# Nanobody variants against a DUF4783 domain-containing protein from Cytophagales

Target: MFKIKHLFYGLVLFFAASNAIAQNGAALNNIQEAIKIGSSRELAKYLSNNVEINFDNESAIYSQNQAEFVLKEFFMKYPPRDFQVSHQGSSSKGQLRYAIGKYICEDTSFVVLIRMKNIDGEYIVINLTFNKE

Starting nanobody (both chains are numbered sequentially): QVQLQESGGGLVQAGGSLRLSCAASERTFSTYDMGWFRQAPGREREFLAQIDARDGDTYYAESVKDRTTISRDNAKNTVYLEMNNLNADDTGIYFCAAGRGILLTFNKGNRYWGQGTQVTVSS

Predicted complex (target, then binder):
């Protein structure tokens, strides 16, 4: 099937060229969607086992399981209507990446910072900061 | 209290480079993270790059990372911005900023701004 062969060749080339980009983009996209739907369970999959979470200048370090519970409480108190990443960047060596987004609730909004570290080829969230606007 | 002085703006040809300087007092330079923003006509101020006071780590907006370098000269208390391969979309007022927190583009409180320097890219 020649059309599948052309698509298959394209996929192979894109695998080689876009593997790192797709993995990075897929992780951030999945994190953004998890926050947008308020799913602490899905979000926790991307968290470090020692993730720092800051809620309006109250910061603590959590295990992944504990982070899931505190994020569940946050999402229940402030159900998201929308979350959009508006800005992202990286450190000079590419080991750290950040994304900044607007978290919109019914009566308030937050600016959210997501900081990720590249660990063994995967981006893992090491910090989440929610600052009420 | 905190004074930041940008220089190096002006007219640049498309495909060319800019080199901006931001001078500060020794106390400001050793105390605050410093960075660069720009503002095109009709747009909000856009983060470009930051260099941290303590560890010298640099951070870049993804949109300009491939062609932008921020650096510091501790002897001159000066932070530099270099940007290559300019195009018309790089036209705007470039601002030096100083502040504390994780990232200047995230922690908006206690940020100090220079007067800005105009960069105009001709096609």
């Amino acid at each position: 099937m020649f059309k599948i062969k052309h698509l298959f060749y394209g996929l192979v080339l894109f695998f080689a060229a876009s593997n790192a980009i797709a993995q990075n983009g897929a992780a951030l996209n999945n994190i953004q969607e998890a926050i947008k739907i308020g799913s602490s369970r899905e979000l926790a999959k991307y968290l470090s086992n020692n993730v720092e979470i800051n809620f309006d200048n109250e910061s603590a370090i959590y295990s992944q399981n504990q982070a899931e519970f505190v994020l569940k409480e946050f999402f229940m108190k402030y159900p998201p209507r929308d979350f959009q990443v508006s800005h992202q960047g990286s450190s000079s060596k590419g080991q750290l990446r950040y994304a900044i987004g607007k978290y919109i609730c019914e009566d308030t909004s937050f600016v959210v910072l997501i900081r990720m570290k590249n660990i063994d080829g995967e981006y893992i969230v090491i910090n989440l900061t929610f600052n009420k606007e | 209290q905190v004074q930041l002085q940008e220089s190096g703006g002006g007219l640049v040809q498309a495909g060319g480079s800019l080199r901006l300087s931001c001078a500060a007092s020794e106390r400001t330079f050793s105390t605050y993270d410093m960075g660069w923003f720009r503002q095109a006509p009709g747009r909000e101020r856009e983060f470009l790059a930051q260099i941290d006071a303590r560890d010298g780590d640099t951070y870049y907006a993804e949109s300009v990372k491939d062609r932008t370098t921020i650096s510091r000269d501790n002897a001159k208390n000066t932070v530099y911005l270099e940007m290559n391969n300019l195009n018309a979309d790089d036209t705007g007022i470039y601002f030096c900023a100083a502040g504390r927190g994780i990232l200047l583009t995230f922690n908006k409180g206690n940020r100090y701004w220079g007067q800005g320097t105009q960069v105009t890219v001709s096609s």

All structures here are computed, and the effect of each change is predicted rather than measured.

## 1. Y59M

Binder Y59, in CDR2, rests against target S91. With Y59M in place, predicted binding rises sharply, and the variant becomes the parent.

M59 lies against target S90 and Y98, probably because a flexible, nonpolar chain fits this strand surface better than a rigid phenol. Binder K65 gains contacts with target S91 and S92, while binder T58 loses its hydrogen bonds to S92 and binder I102 leaves target L113.

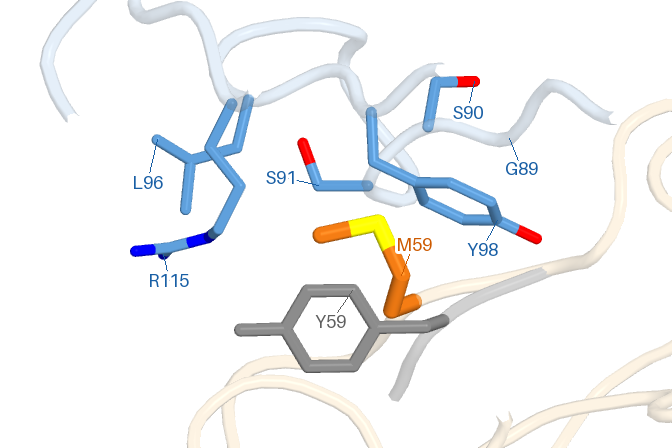
Y59M near target S90, S91 and Y98, with the old side chain gray, the new one orange and target residues blue. Dashes in these pictures mark polar contacts in a single prediction; some don't hold up in repeat predictions, and the text doesn't count them.

## 2. F106W

Binder F106, in CDR3, covers a largely nonpolar patch formed by target I100, V111, V112, L113, T129 and N131. When F106W is introduced, the modelled complex is much weaker, so the parent stays.

The variant has no reliable placement on the target, leaving no contacts to explain the loss.

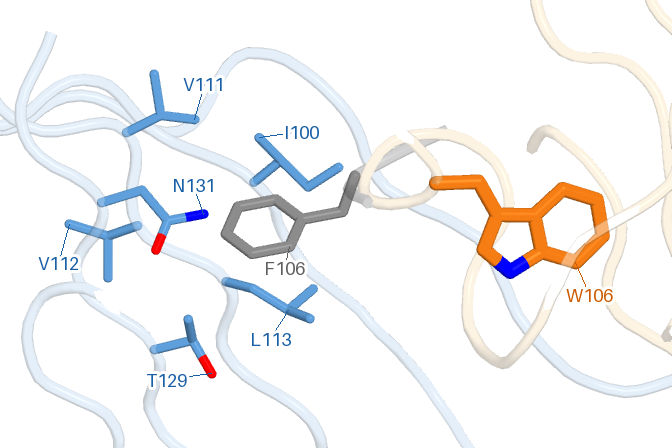
F106W laid onto the parent's pose, near target I100, V111, L113 and T129.

## 3. T105V and F106Y

In CDR3, T105 only grazes target Y98 and I100, and F106 occupies the neighboring patch. The T105V/F106Y variant is predicted to bind the target better, and both changes carry forward.

V105, with a methyl replacing threonine's hydroxyl, settles against Y98 and I100. Y106 keeps most of the ring contacts and hydrogen-bonds to target N131 and the backbone of V111 and T129. Either change could account for the gain.

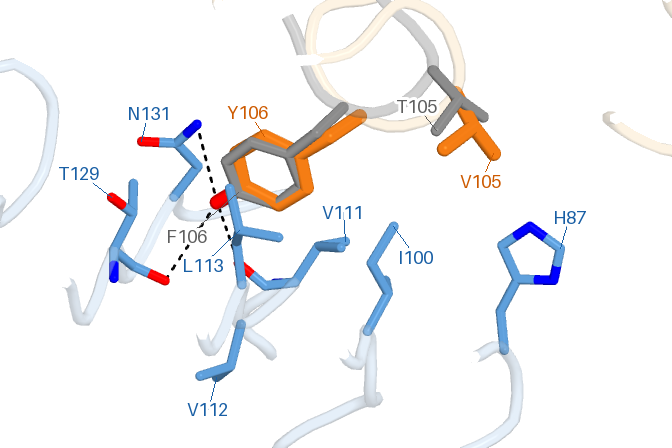
T105V and F106Y beside target I100, V111, T129 and N131.

## 4. Y106M

Binder Y106 supplies both ring packing and hydrogen bonds at the patch around target V111. What Y106M produces is far weaker predicted binding, and the parent is kept.

No dependable complex emerges. Methionine is hydrophobic but has no broad, flat face, which suggests that hydrophobicity alone is insufficient here.

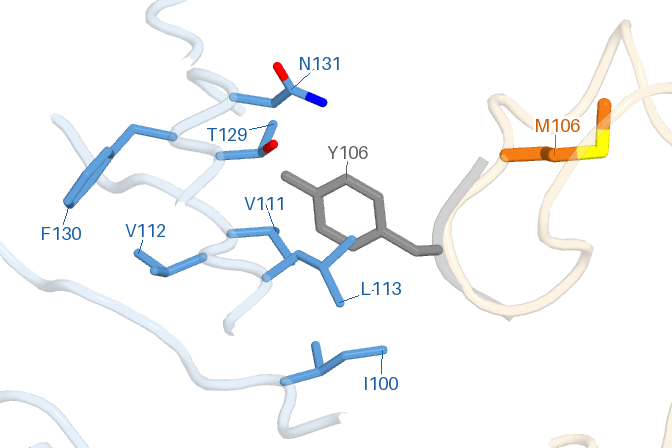
Y106M laid onto the parent's pose, near target I100, V111 and L113.

## 5. M59Q

In the parent, M59 touches target S90, S91 and Y98. With M59Q in place, computed binding falls steeply, so methionine stays.

Q59 retains only S91, as the original tyrosine did. Glutamine is about as long as methionine, but its polar amide is probably a poorer partner for the target's Y98 ring.

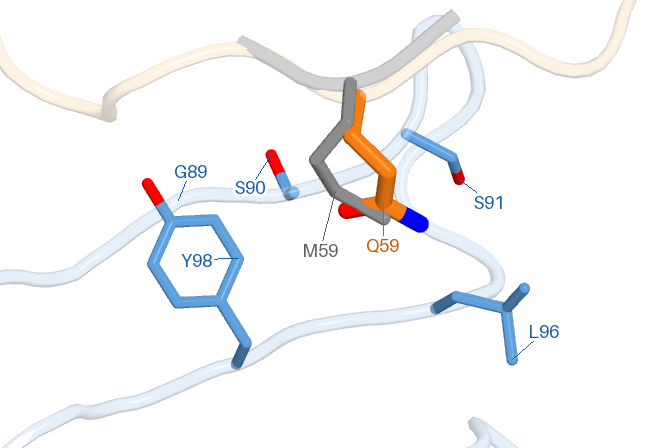
M59Q beside target S90, S91 and Y98.

## 6. Y106K

Binder Y106 lays its ring against target I100, V111 and L113. When Y106K is introduced, the complex is predicted to be much weaker, and the change is dropped.

The nanobody's position becomes uncertain. Lysine removes the ring and would put a charge on a mostly nonpolar surface, both plausible costs.

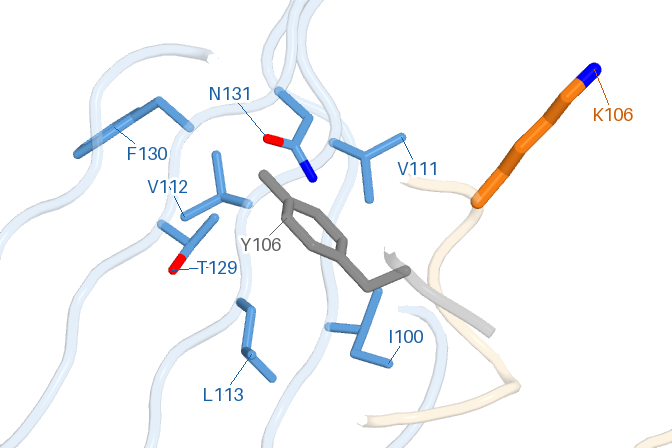
Y106K near target I100, V111, L113 and T129.

## 7. Y106V

Binder Y106 spans the patch from target I100 to T129 and N131. The Y106V variant is expected to bind far worse and is set aside.

No trustworthy binding mode appears. Valine is probably too short to cover the surface that an aromatic ring does.

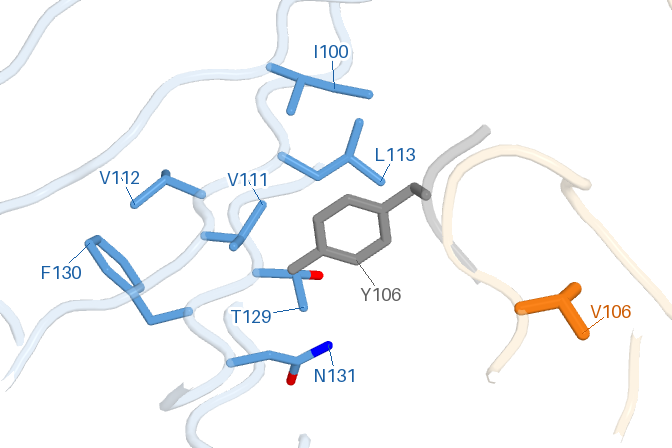
Y106V laid onto the parent's pose, near target I100, T129 and N131.

## 8. I102V and Y106A

In CDR3, I102 leans on target R115 and Y106 covers the V111 patch. What I102V and Y106A produce together is much weaker modelled binding, so neither is kept.

The complex is poorly defined. Losing the ring fits the other nonaromatic replacements at 106, but the effect of shortening 102 cannot be separated from it.

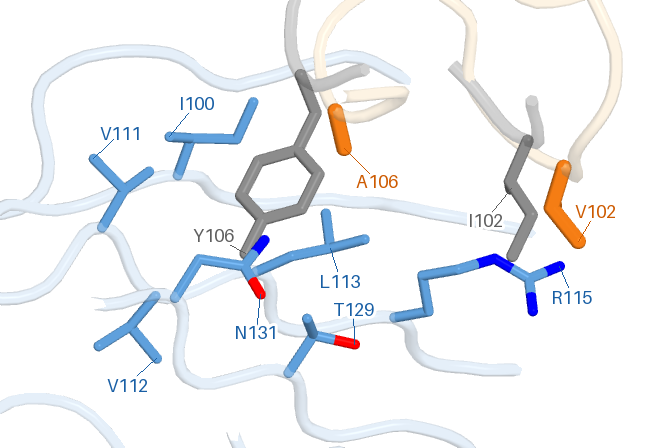
I102V and Y106A near target V111, L113 and R115.

## 9. Y106W

Binder Y106 hydrogen-bonds to target V111, T129 and N131 while packing on the patch. With Y106W in place, predicted binding rises, making this the new parent.

W106 contacts target I100, V111, V112, L113 and T129 without those hydrogen bonds, so broad nonpolar contact apparently outweighs them. This design differs from variant 2 only in having V105 instead of T105. The value of tryptophan therefore depends on its neighbor, perhaps because valine helps seat the loop.

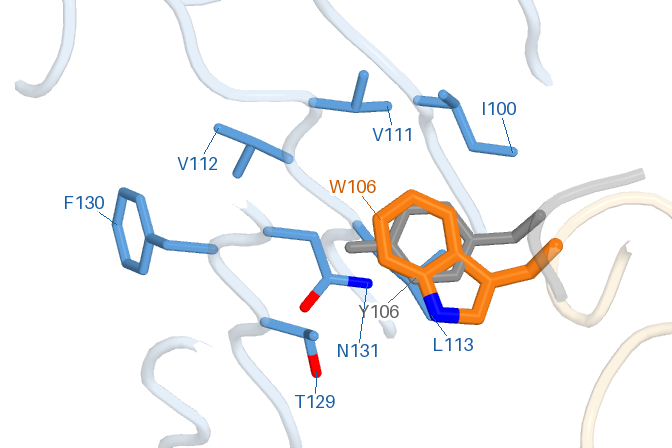
Y106W beside target I100, V111, V112, L113 and T129.

## 10. T58Y, M59Y, L103N and V105T

In CDR2, T58 hydrogen-bonds to target S92, and M59 touches target S90 and Y98. In CDR3, L103 and V105 both meet Y98, and V105 also reaches target I100. When T58Y, M59Y, L103N and V105T are introduced, the modelled complex is far weaker, and the parent stands.

No credible placement is found. The set reverses Y59M, restores variant 2's T105/W106 pairing and puts polar groups around Y98, so several causes are possible.

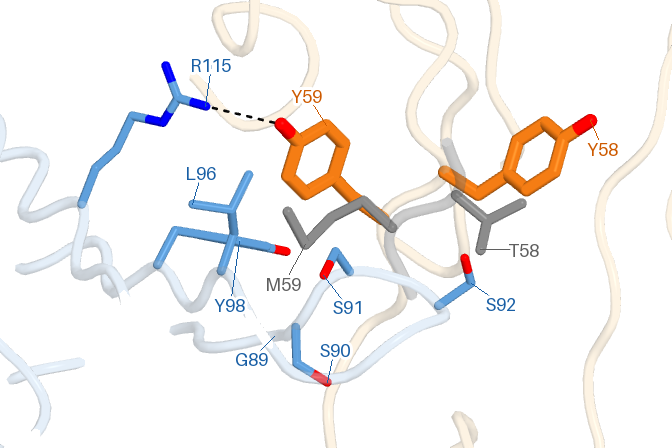
T58Y and M59Y near target S90, S91, S92 and Y98.

## 11. D33N, M34I, T58A and I102F

D33 and M34, in CDR1, make no persistent target contact. Binder T58 hydrogen-bonds to target S92, and binder I102 touches target R115. The D33N/M34I/T58A/I102F variant is predicted to bind better and becomes the parent.

A58 pairs backbone to backbone with S92, and F102 reaches target L113 as well as R115. N33 and I34 remain off the interface, and framework F47 loses contact with target Y98. The new pairing or wider packing may help, but no change is isolated.

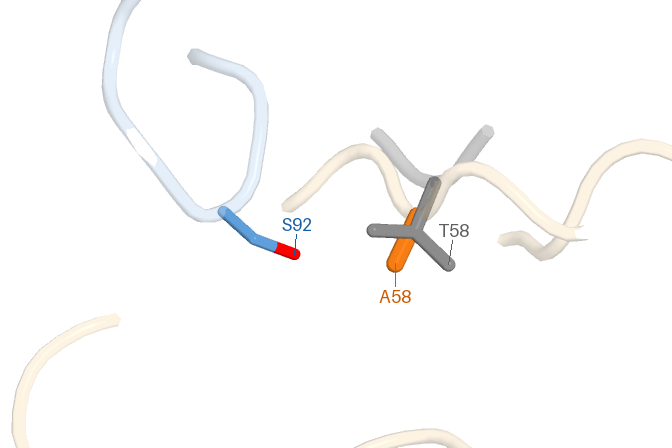
T58A beside target S92.

## 12. F102L

Binder F102 sits against target L113 and R115. What F102L produces is essentially unaltered predicted binding, and the parent keeps F102.

L102 holds on to R115, while binder L103 picks up L113. That compensation may explain why a ring seems optional at 102.

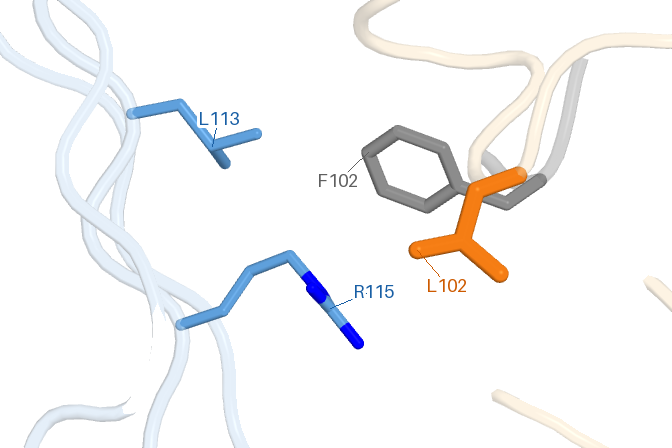
F102L beside target L113 and R115.

## 13. A58S, L103M, V105I and W106Y

Binder A58 pairs with the backbone of target S92, L103 touches target Y98, V105 touches Y98 and I100, and W106 covers the V111 patch. With A58S, L103M, V105I and W106Y in place, computed binding falls sharply, so all are dropped.

S58 only brushes target S91 and S92, M103 has no lasting contact, and I105 loses I100. Y106 still covers most of the patch. Binder F102 and K108 gain target Y98 and N131, respectively. These conservative changes may together spoil a close fit.

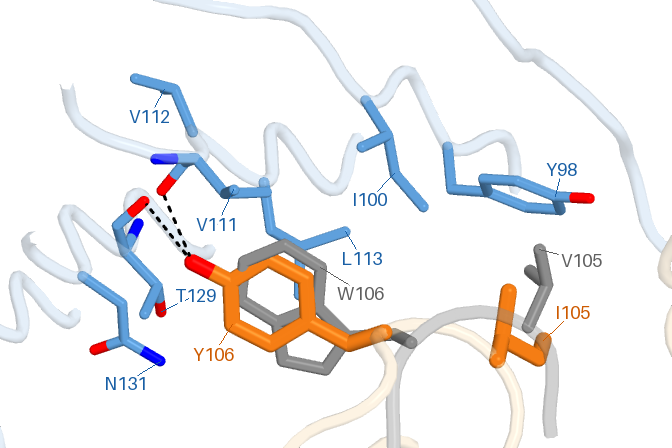
V105I and W106Y near target Y98, I100, V111 and L113.

## 14. A58L, L103A, V105K and W106S

Binder A58 adjoins target S92, while L103, V105 and W106 cover the surface from target Y98 to N131. When A58L, L103A, V105K and W106S are introduced, the predicted complex is much weaker, and the parent remains.

The nanobody finds no convincing position. Stripping CDR3 of so much nonpolar surface is a likely cause, though individual contributions are unknown.

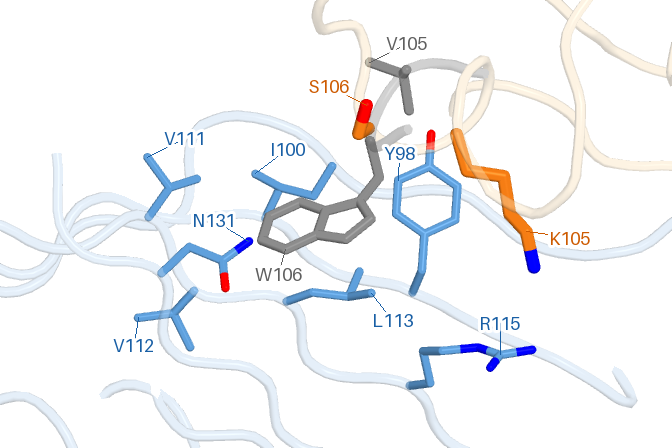
V105K and W106S laid onto the parent's pose, near target Y98, I100 and L113.

## 15. F102R and L103S

Binder F102 contacts target L113 and R115, and L103 contacts target Y98. The F102R/L103S variant is expected to bind far worse and is discarded.

The modelled placement is unreliable. Arginine could be repelled by R115, and serine offers Y98 little to pack against. Either could be responsible.

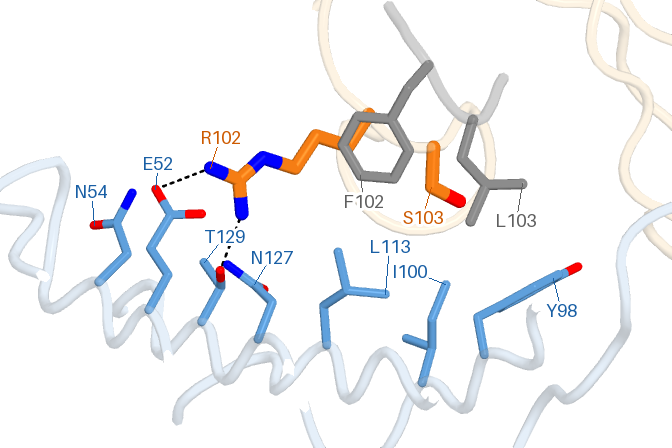
F102R and L103S with nearby target residues, including Y98, I100 and L113.

## 16. L103F

Binder L103 rests on the target's Y98 ring. What L103F produces is much weaker predicted binding, so leucine stays.

F103 makes no sustained target contact, and binder F102 loses target L113. New contacts from binder F47 to Y98 and from M59 to target L96 do not make up the loss. The position appears to need leucine's shape as well as its hydrophobicity.

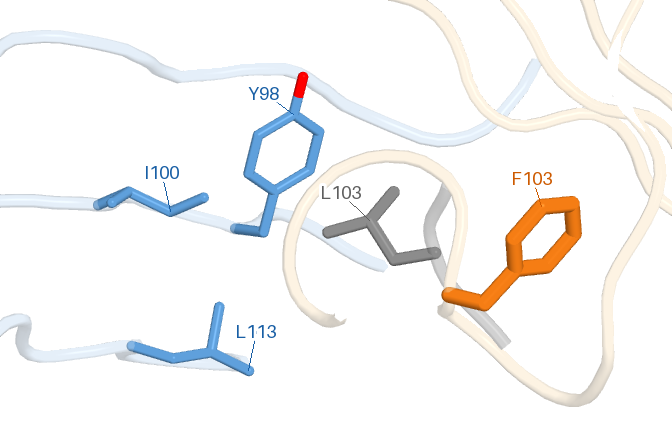
L103F near target Y98, I100 and L113.

## 17. A58S, L103I, V105A and W106R

Binder A58 pairs with target S92, L103 and V105 share target Y98, and W106 covers the V111 patch. With A58S, L103I, V105A and W106R in place, modelled binding falls a long way, and the parent is retained.

The nanobody shifts. R106 leaves the patch to hydrogen-bond with target N57, I103 and A105 lose Y98, and binder K65 approaches the like-charged target R97. Binder E62 loses its packing on target Q88 and its bond to S90. Hydrogen bonds from S58 to S92 and from A105's backbone to target N131 apparently cannot replace the lost packing.

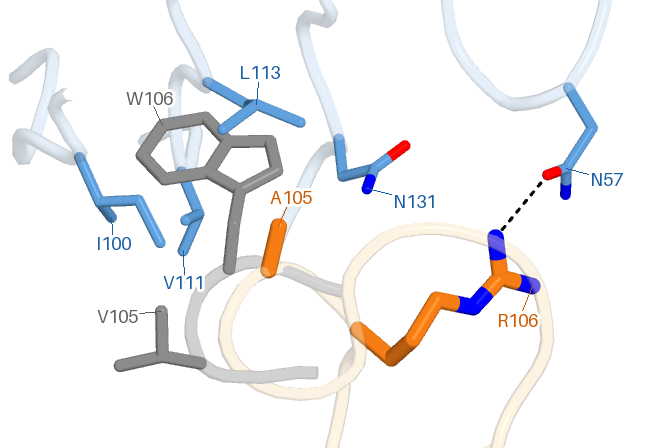
V105A and W106R, with the parent laid onto the new pose, near target N57, I100 and N131.

## 18. W106P

Binder W106 contacts target I100, V111, V112, L113, T129 and N131. When W106P is introduced, the computed complex is far weaker, and the change is not kept.

P106 only skims N131. Binder L103 and V105 both lose target Y98, although L104 gains I100. Proline removes the aromatic surface and restricts the backbone, which probably disturbs the neighboring loop residues.

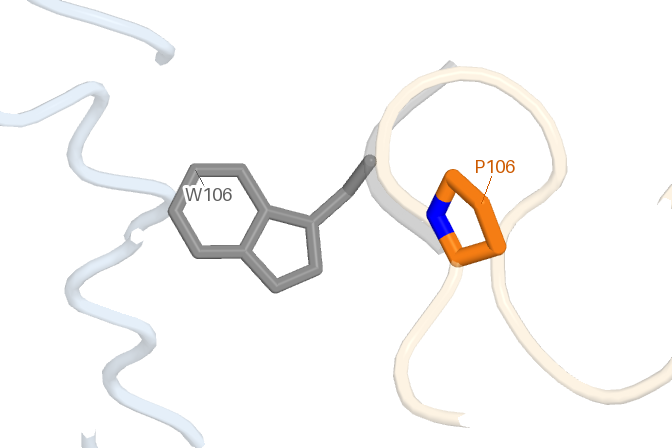
W106P with the parent laid onto the new pose and no target residue close enough to draw.

## The best design

Variant 11 is the best overall, with a confidently modelled interface and much stronger predicted binding than the start. It carries D33N, M34I, T58A, Y59M, I102F, T105V and F106W.

Final sequence: QVQLQESGGGLVQAGGSLRLSCAASERTFSTYNIGWFRQAPGREREFLAQIDARDGDAMYAESVKDRTTISRDNAKNTVYLEMNNLNADDTGIYFCAAGRGFLLVWNKGNRYWGQGTQVTVSS

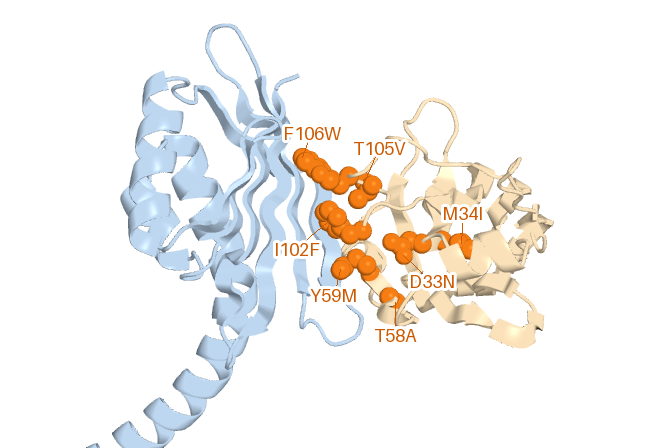
The final complex, with the target pale blue, the binder pale orange and side chains that differ from the start as orange spheres.

## What this target wants from a binder

The predictions favor an aromatic residue at binder position 106, covering the target's strand surface around I100, V111, L113 and T129. Tryptophan does best, provided 105 is valine rather than threonine. Around target Y98, they favor nonpolar side chains of particular shapes: methionine at binder 59, leucine at 103 and valine at 105. Position 102, beside target R115, accepts phenylalanine or leucine about equally.

The other part of the interface is polar. Binder A58, Y60 and E62 pair through their backbones with target S92, S90 and Q88, supported by hydrogen bonds from binder E62 and K65. The framework residues among these were never varied, so their side-chain preferences are unknown.

The predictions disfavor nonaromatic residues at 106, glutamine or tyrosine at 59, and phenylalanine at 103. Combinations that replace CDR3's nonpolar contacts with small, polar or charged side chains also fare poorly, even where new hydrogen bonds form.